User: The target is a bacterial cytoplasmic protein, and the binder is a 121-residue nanobody.

Target sequence: MVIYDPEYLQQAHRASIFHKTQIEQSDICGCFYCLGIFYPDGILEWTDQENSAGETAWCPLCAMDAVIGSASGFPVTDRGFLIQMNAKWFSSDDDDETDE

Starting nanobody: QWQLVESGGGLVQAGGSLRLSCTASGFTFSTYSMGWYRQTAGNEREWVAFIASGGIIRYADSVEGRFTISRDNAKNTVYLQMNSLKPEDTAVYYCAAIGAEYDTYKIPVYWGQGTPVTVSS

The predicted pose of the binder on its target:
């Protein structure tokens, strides 16, 4: 399994918002919340419609704004990539409860 | 064969409430995300609410604070509680089931027959 640098994962997160044009140019999408992989035409709803930088997709499976398209250049079909993105941005179950 | 059956629609005065139900069969309900859409004559179907299989909930801006989506996986049923109804909520309401096809990367959407809601002023 490829191990990705934290800075690479930080940059990849920027591809998950304000990205409608990039998503429309993508062949495939990945969601780093639910780890789903799907064609861009499966995206049902967008948010941030008033943002000048563009709209943001909601994952059609889990509703998180955690979708990255292949046109970003990130390896969105690599499960290892999606798992490491998930760990960086969402993984803190017991630790989050401790910090309350 | 999958099936989605909506119920609970009807005529209600402005300010009133209705509760829509949608009962599913023919698929593993708990693994599907569920949504409500609505459609008025001459317009495209409009998204209203969404509840993911994992529990994340989203609402259209026009209904947030007034409508509540919920699900009961034991009953294969999704609900839409509609409060503070307005005449502009008049539409046919459709239940939708959203799931990934395991080996195709497709996201099929399965639709119910619709239940009409009329909100009179």
């Amino acid at each position: 399994m490829v191990i990705y640098d934290p800075e690479y994962l930080q940059q990849a997160h920027r591809a998950s918002i304000f990205h409608k044009t990039q998503i429309e140019q993508s062949d495939i999408c990945g969601c780093f919340y639910c780890l789903g992989i799907f064609y861009p035409d499966g995206i049902l709803e967008w948010t941030d419609q008033e943002n000048s930088a563009g709209e943001t997709a909601w994952c059609p499976l889990c509703a998180m704004d955690a979708v990255i398209g292949s046109a970003s250049g990130f390896p969105v079909t690599d499960r290892g990539f999606l798992i490491q993105m998930n760990a960086k941005w969402f993984s803190s179950d017991d630790d989050d409860e401790t910090d309350e | 064969q999958w099936q989605l059956v909506e119920s609970g629609g009807g005529l209600v005065q402005a300010g009133g409430s209705l509760r829509l139900s949608c009962t599913a069969s023919g698929f593993t309900f708990s693994t599907y995300s569920m949504g409500w859409y609505r459609q008025t004559a001459g317009n495209e179907r409009e998204w209203v609410a969404f509840i993911a299989s994992g529990g994340i909930i989203r609402y259209a801006d026009s209904v947030e604070g007034r409508f509540t989506i919920s699900r009961d996986n034991a009953k294969n049923t999704v609900y839409l509680q509609m409060n503070s109804l307005k005449p502009e909520d008049t539409a046919v309401y459709y239940c939708a089931a959203i799931g990934a096809e395991y080996d195709t990367y497709k996201i099929p959407v399965y639709w119910g027959q619709g239940t009409p809601v009329t909100v009179s002023s």

How does this design sit on the target?

Reply: All structures and outcomes here are computed, and none has been checked by experiment. Residues are numbered sequentially along each chain, not by an antibody scheme.

In CDR3, Y105 lies against the target's I28, I37, F38 and Y39, with a backbone-to-backbone hydrogen bond to Y39. Binder I107 nestles among target F38, G42, P60 and L61, while I98 and V109 meet target L44.

CDR2 covers the target loop around C62, A63 and M64, with binder R58 hydrogen bonding to the A63 backbone. S33 in CDR1 bonds to the backbone of target L61, and framework W47 rests on target E45 and W58. This design is the first template, meaning the best so far, on which each round builds.

User: Round 1 is V109->H. What happens?

Reply: It ranks worse than the template. Histidine touches target L44 just as valine does, so the contacts give no clear reason. A polar ring may simply be a poorer partner for leucine in this setting.

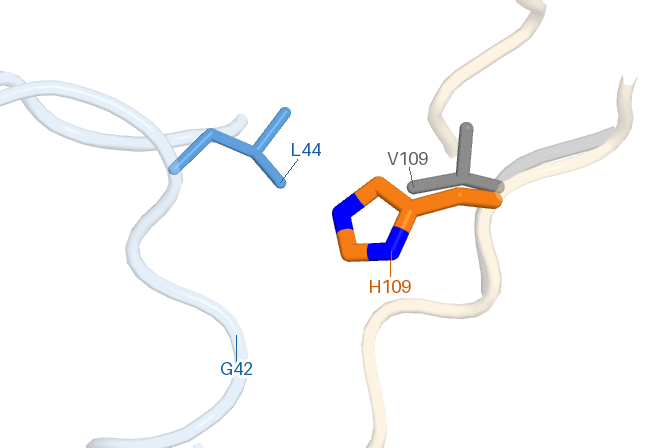
V109->H near target G42 and L44, with the old side chain in gray, the new one in orange and target residues in blue. Here and below, any dashes link polar atoms that lie close in one sampled model; the description keeps to bonds found in a majority of the models.

User: What about Y105->R in round 2?

Reply: This substitution is predicted to diminish binding. Arginine keeps the backbone bond to target Y39 and still lies along I28, I37 and Y39, but it loses F38. Its flexible chain may cover this largely nonpolar patch less well than a flat ring.

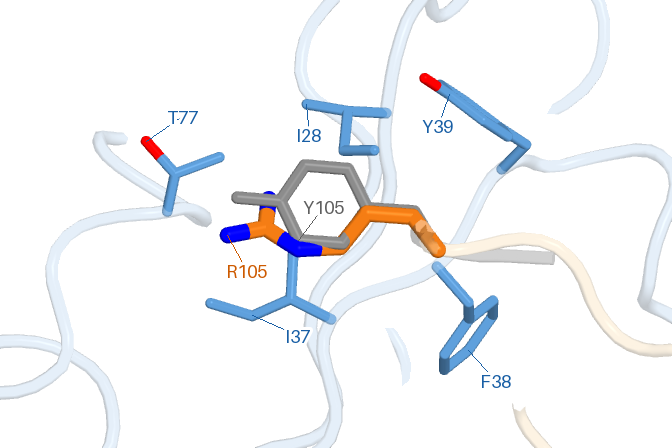
Y105->R beside target I28, I37, F38 and Y39.

User: Round 3 combines T104->I + K106->E + V109->R. How does that fare?

Reply: It ranks far worse. The nanobody shifts, R109 finds no stable partner, and binder I98 also leaves target L44, which framework Y37 and W47 now touch. Binder S33 loses its hydrogen bond to target L61. I104 only grazes the target, and E106 touches target Y39 as lysine does. A charge beside L44 is a plausible problem, but the substitutions cannot be separated.

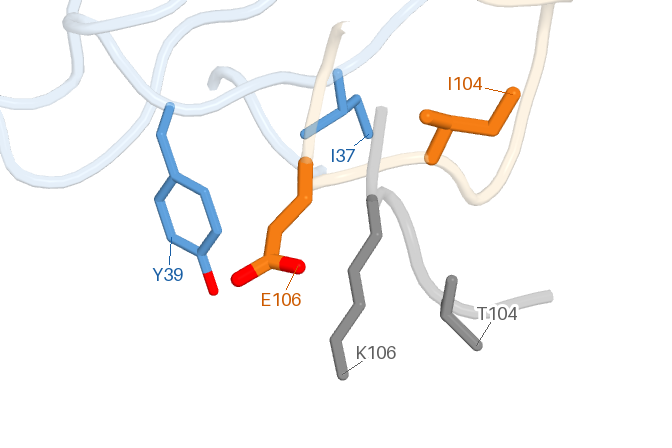
T104->I + K106->E near target I37 and Y39, with the old binder overlaid on the new pose.

User: And round 4, F50->V + R58->I + Y105->L?

Reply: The combination is predicted to destabilize the complex severely. No reliable placement emerges, so there are no new contacts to read. In the template, F50 touches target A63, R58 bonds to that residue's backbone, and Y105 covers the strand around target I37. All three side chains shrink, and isoleucine cannot supply arginine's hydrogen bond, so several supports may fail together.

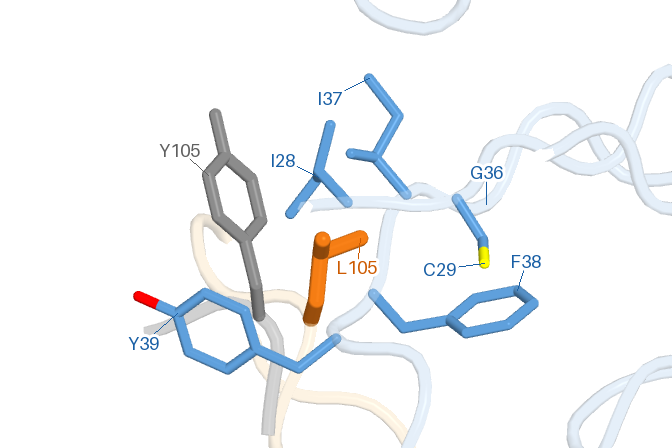
Y105->L overlaid on the earlier pose, near target I28, I37, F38 and Y39.

User: What does S33->H + I56->R + Y102->E do in round 5?

Reply: It ranks much worse. H33 touches target L61 without serine's hydrogen bond. In CDR2, R56 gains a hydrogen bond to target Y33 but gives up isoleucine's contacts with C62, A63 and M64. Binder A52 also leaves target C62, and R58 leaves target W58. Position 102 has no lasting contact either way. A looser fit of CDR2 may be the cost, though no single substitution can be blamed.

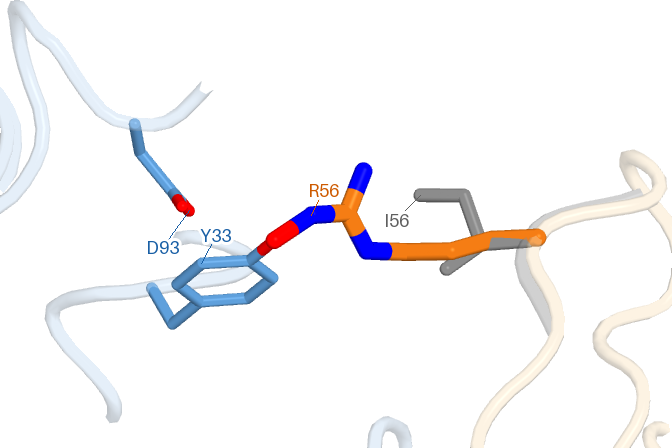
I56->R near target Y33 and D93, with the old binder overlaid on the new pose.

User: Round 6 is S33->W + G99->Y + T104->W. What is the result?

Reply: Predicted binding is sharply diminished, and the nanobody has no dependable position on the target. In the template, S33 bonds to target L61, while G99 and T104 only brush L61 and Y39, respectively. Large aromatics at these small positions could crowd the interface or reshape CDR3, especially since glycine allows backbone angles that other residues resist.

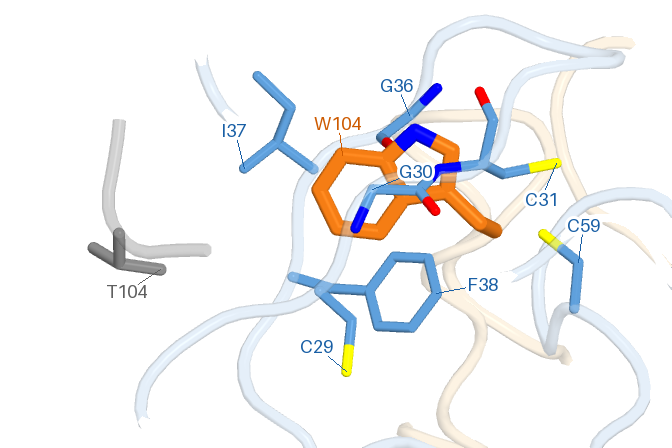
T104->W overlaid on the earlier pose, near target C31, G36, I37, F38 and C59.

User: How does Y105->D do in round 7?

Reply: It ranks far worse, with no trustworthy arrangement of the complex. Aspartate is short and charged, so it probably cannot cover target I28, I37, F38 and Y39 as tyrosine does. Arginine is charged too, but its long hydrocarbon stem can lie on that surface, which may explain its milder penalty in round 2.

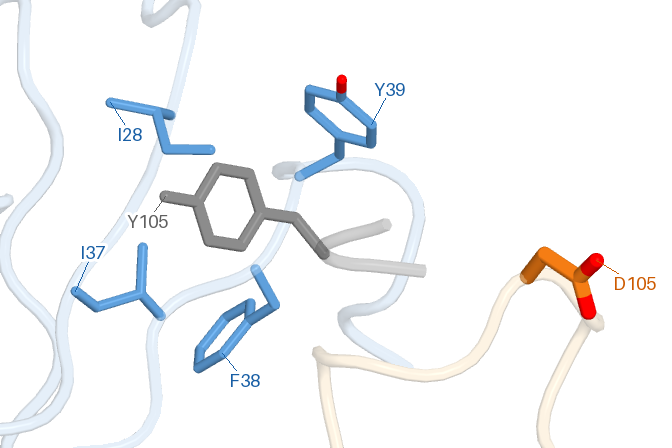
Y105->D overlaid on the earlier pose, beside target I28, I37, F38 and Y39.

User: Round 8 combines S33->M + Y105->R + V109->H. What happens?

Reply: Together they are predicted to stabilize the complex greatly, and this becomes the template. M33 trades serine's hydrogen bond for nonpolar contact with target P60 and A63. H109 keeps target L44 and now also touches G42 and bonds to its backbone, which it does not do in round 1. R105 makes the same contacts as in round 2. Binder F50 moves from target A63 to L44 and E45, and framework Y37 reaches E45.

Y105->R and V109->H each rank worse alone, so context matters. Methionine may settle the interface in a way that lets histidine form its bond, but S33->M is not tested alone, and the gain belongs to the combination.

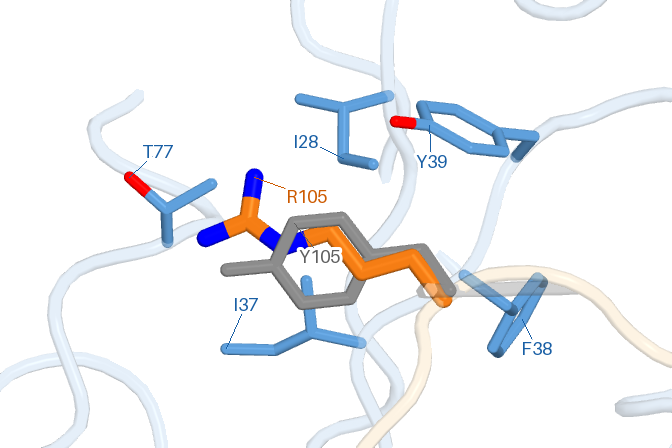
Y105->R with target I28, I37, F38, Y39 and T77.

User: What about I107->T in round 9?

Reply: It ranks worse than the new template. Isoleucine spans target F38, G42, P60 and L61, whereas threonine reaches only L61. The smaller, more polar side chain probably leaves this hydrophobic hollow underfilled.

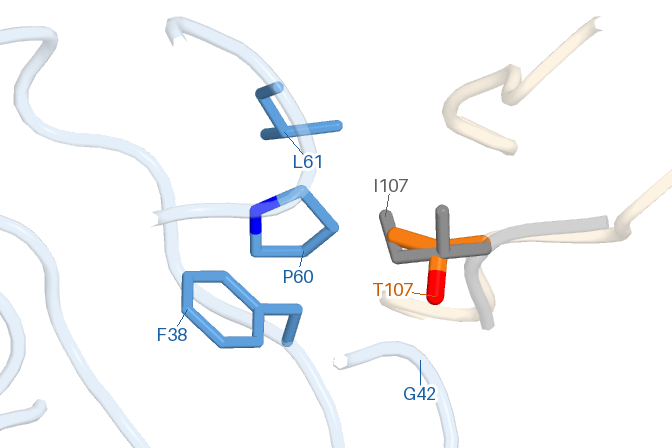
I107->T among target F38, G42, P60 and L61.

User: And I98->L in round 10?

Reply: The substitution is predicted to destabilize the complex markedly. In the template, I98 bridges target L44 and P60, but leucine keeps only L44. The hydrogen bonds from binder R105 to target Y39 and from H109 to target G42 also vanish, as does binder Y37's contact with E45. The two side chains are the same size, so isoleucine's branching near the backbone may be what holds CDR3 in place.

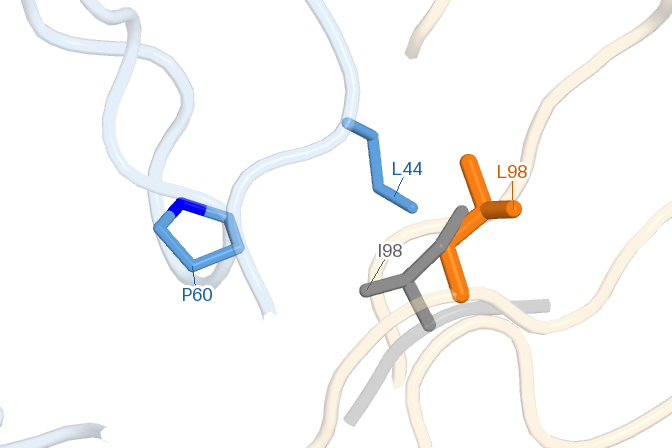
I98->L beside target L44 and P60.

User: Round 11 is Y32->F. How does it compare?

Reply: It ranks better and is carried into the template. Neither residue at this CDR1 position has a lasting contact with the target, so the contacts do not explain the gain. Removing the hydroxyl might influence how the loop presents neighbouring M33.

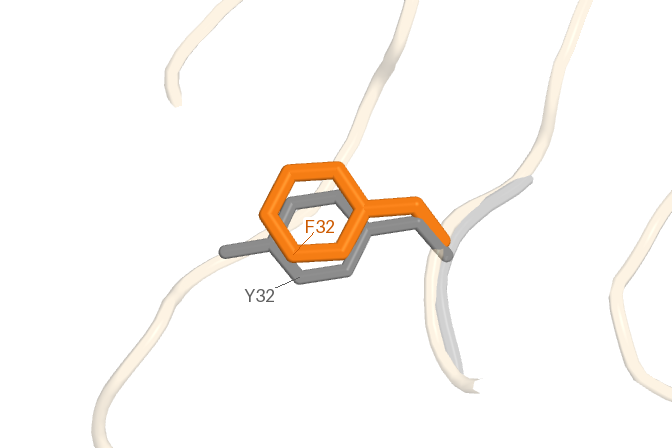
Y32->F, with no target residue close enough to draw.

User: What does I56->V do in round 12?

Reply: The ranking is essentially unchanged, and the template keeps I56. Valine holds target A63 and M64 but no longer reaches Y33, and binder Y37 slips off target L44. Those lost contacts appear to matter little here.

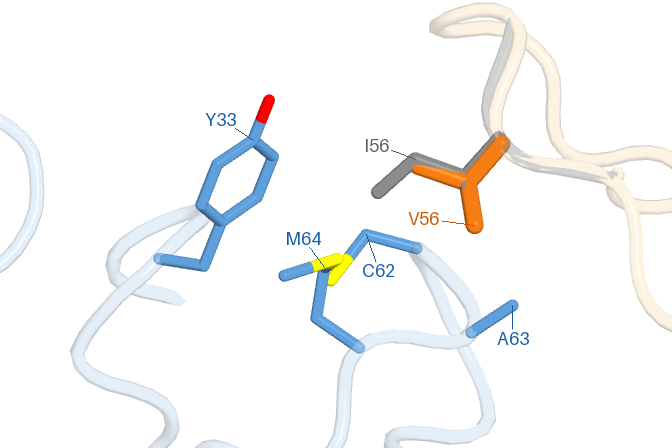
I56->V near target Y33, C62, A63 and M64.

User: How about I107->F in round 13?

Reply: It is predicted to diminish binding greatly. Phenylalanine keeps target G42, P60 and L61 but exchanges F38 for L44. Meanwhile, framework Y37 loses target L44 and E45, including the hydrogen bond it makes to E45 in the template. The ring may be too bulky to let the framework sit close. Taken with threonine's result, this suggests a site fitted to isoleucine.

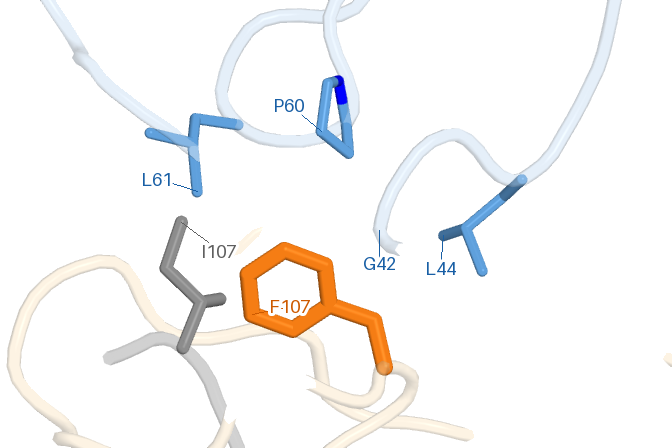
I107->F among target G42, L44, P60 and L61, with the old binder overlaid on the new pose.

User: Round 14 combines A52->I + R58->Y + H109->L. What comes of it?

Reply: It ranks far worse, and no convincing complex emerges. The substitutions remove the side chains that bond to the backbones of target A63 and G42, and add bulk where alanine sits against target C62. Any of these could contribute.

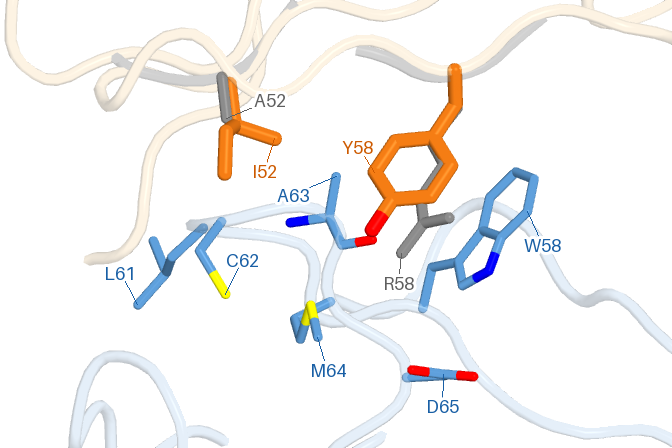
A52->I + R58->Y overlaid on the earlier pose, near target W58, C62, A63 and M64.

User: What happens with P108->N in round 15?

Reply: This is predicted to boost binding, and it joins the template. Neither residue engages the target consistently, and the only contact change is binder Y37 leaving target L44, which does not explain the gain. Replacing proline may relax the backbone between binder I107 and H109.

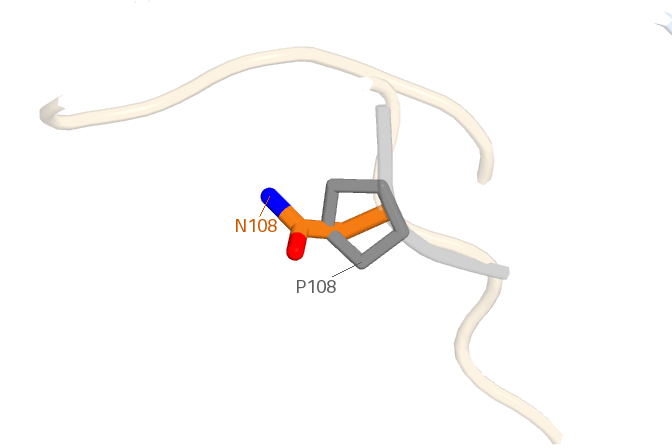
P108->N, with no target residue near enough to show.

User: And M33->F in round 16?

Reply: It ranks worse, so methionine stays. Phenylalanine keeps target P60 and A63 and adds L61 and C62. Elsewhere, binder Y37 and W111 gain target L44, and R58 settles against A63. The extra contacts do not account for a poorer result, though a rigid ring may fit this loop less comfortably than flexible methionine.

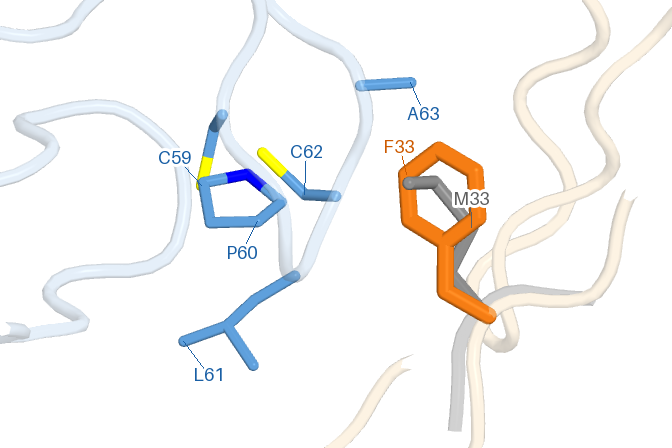
M33->F against target C59, P60, L61, C62 and A63.

User: Round 17 is K106->I. How does it fare?

Reply: Predicted binding stays about level, and the template keeps K106. Isoleucine rests against target Y39, which lysine only skims in the template, but the closer contact brings no evident benefit.

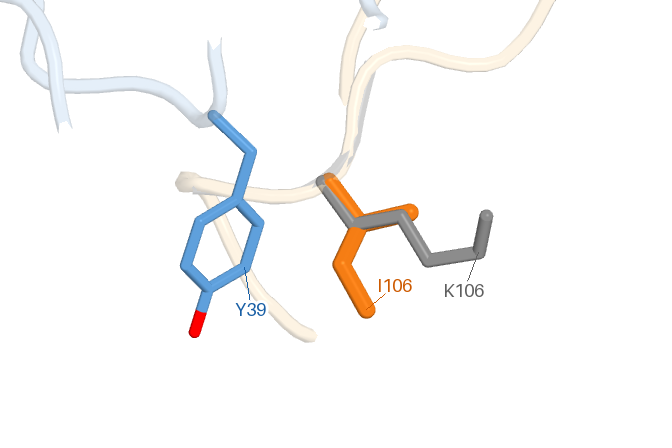
K106->I beside target Y39.

User: Which design is best overall?

Reply: The template from round 15, which carries Y32->F + S33->M + Y105->R + P108->N + V109->H. It ranks far better than the start, and its interface is predicted with confidence.

Its sequence: QWQLVESGGGLVQAGGSLRLSCTASGFTFSTFMMGWYRQTAGNEREWVAFIASGGIIRYADSVEGRFTISRDNAKNTVYLQMNSLKPEDTAVYYCAAIGAEYDTRKINHYWGQGTPVTVSS

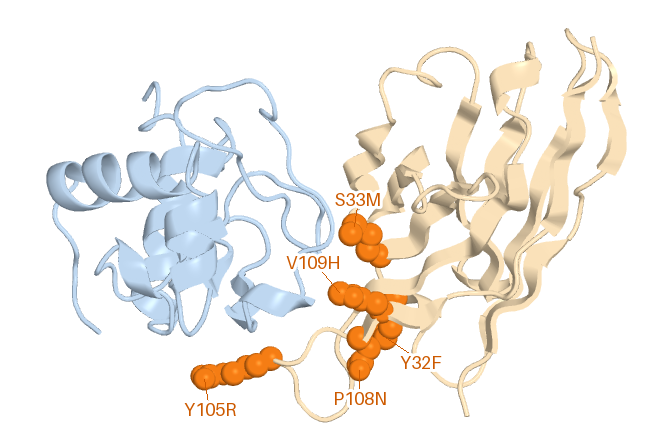
The whole final complex, with the target in pale blue, the binder in pale orange and side chains that differ from the start as orange spheres.

User: What does this target want from a binder?

Reply: The predictions favor closely fitted nonpolar side chains around target L44, P60 and L61: isoleucine at binder positions 98 and 107, and methionine at 33. Around them lie hydrogen bonds from binder H109, R58 and the R105 backbone to the target backbone at G42, A63 and Y39, respectively, and from framework Y37 to target E45. Position 105 appears to need enough hydrocarbon to cover target I37 and Y39, and R105 and H109 are favored only as a set with M33.

Binder W47 and F50 provide aromatic cover for target E45 and W58, small A52 meets C62, and either isoleucine or valine serves at 56. F32 and N108 are favored without steady contact.

The predictions argue against aspartate at 105, leucine at 98, threonine or phenylalanine at 107, and phenylalanine at 33. They also disfavor combinations that load small positions with bulky rings or replace R58. Throughout, shape and context appear to matter more than simply adding contacts.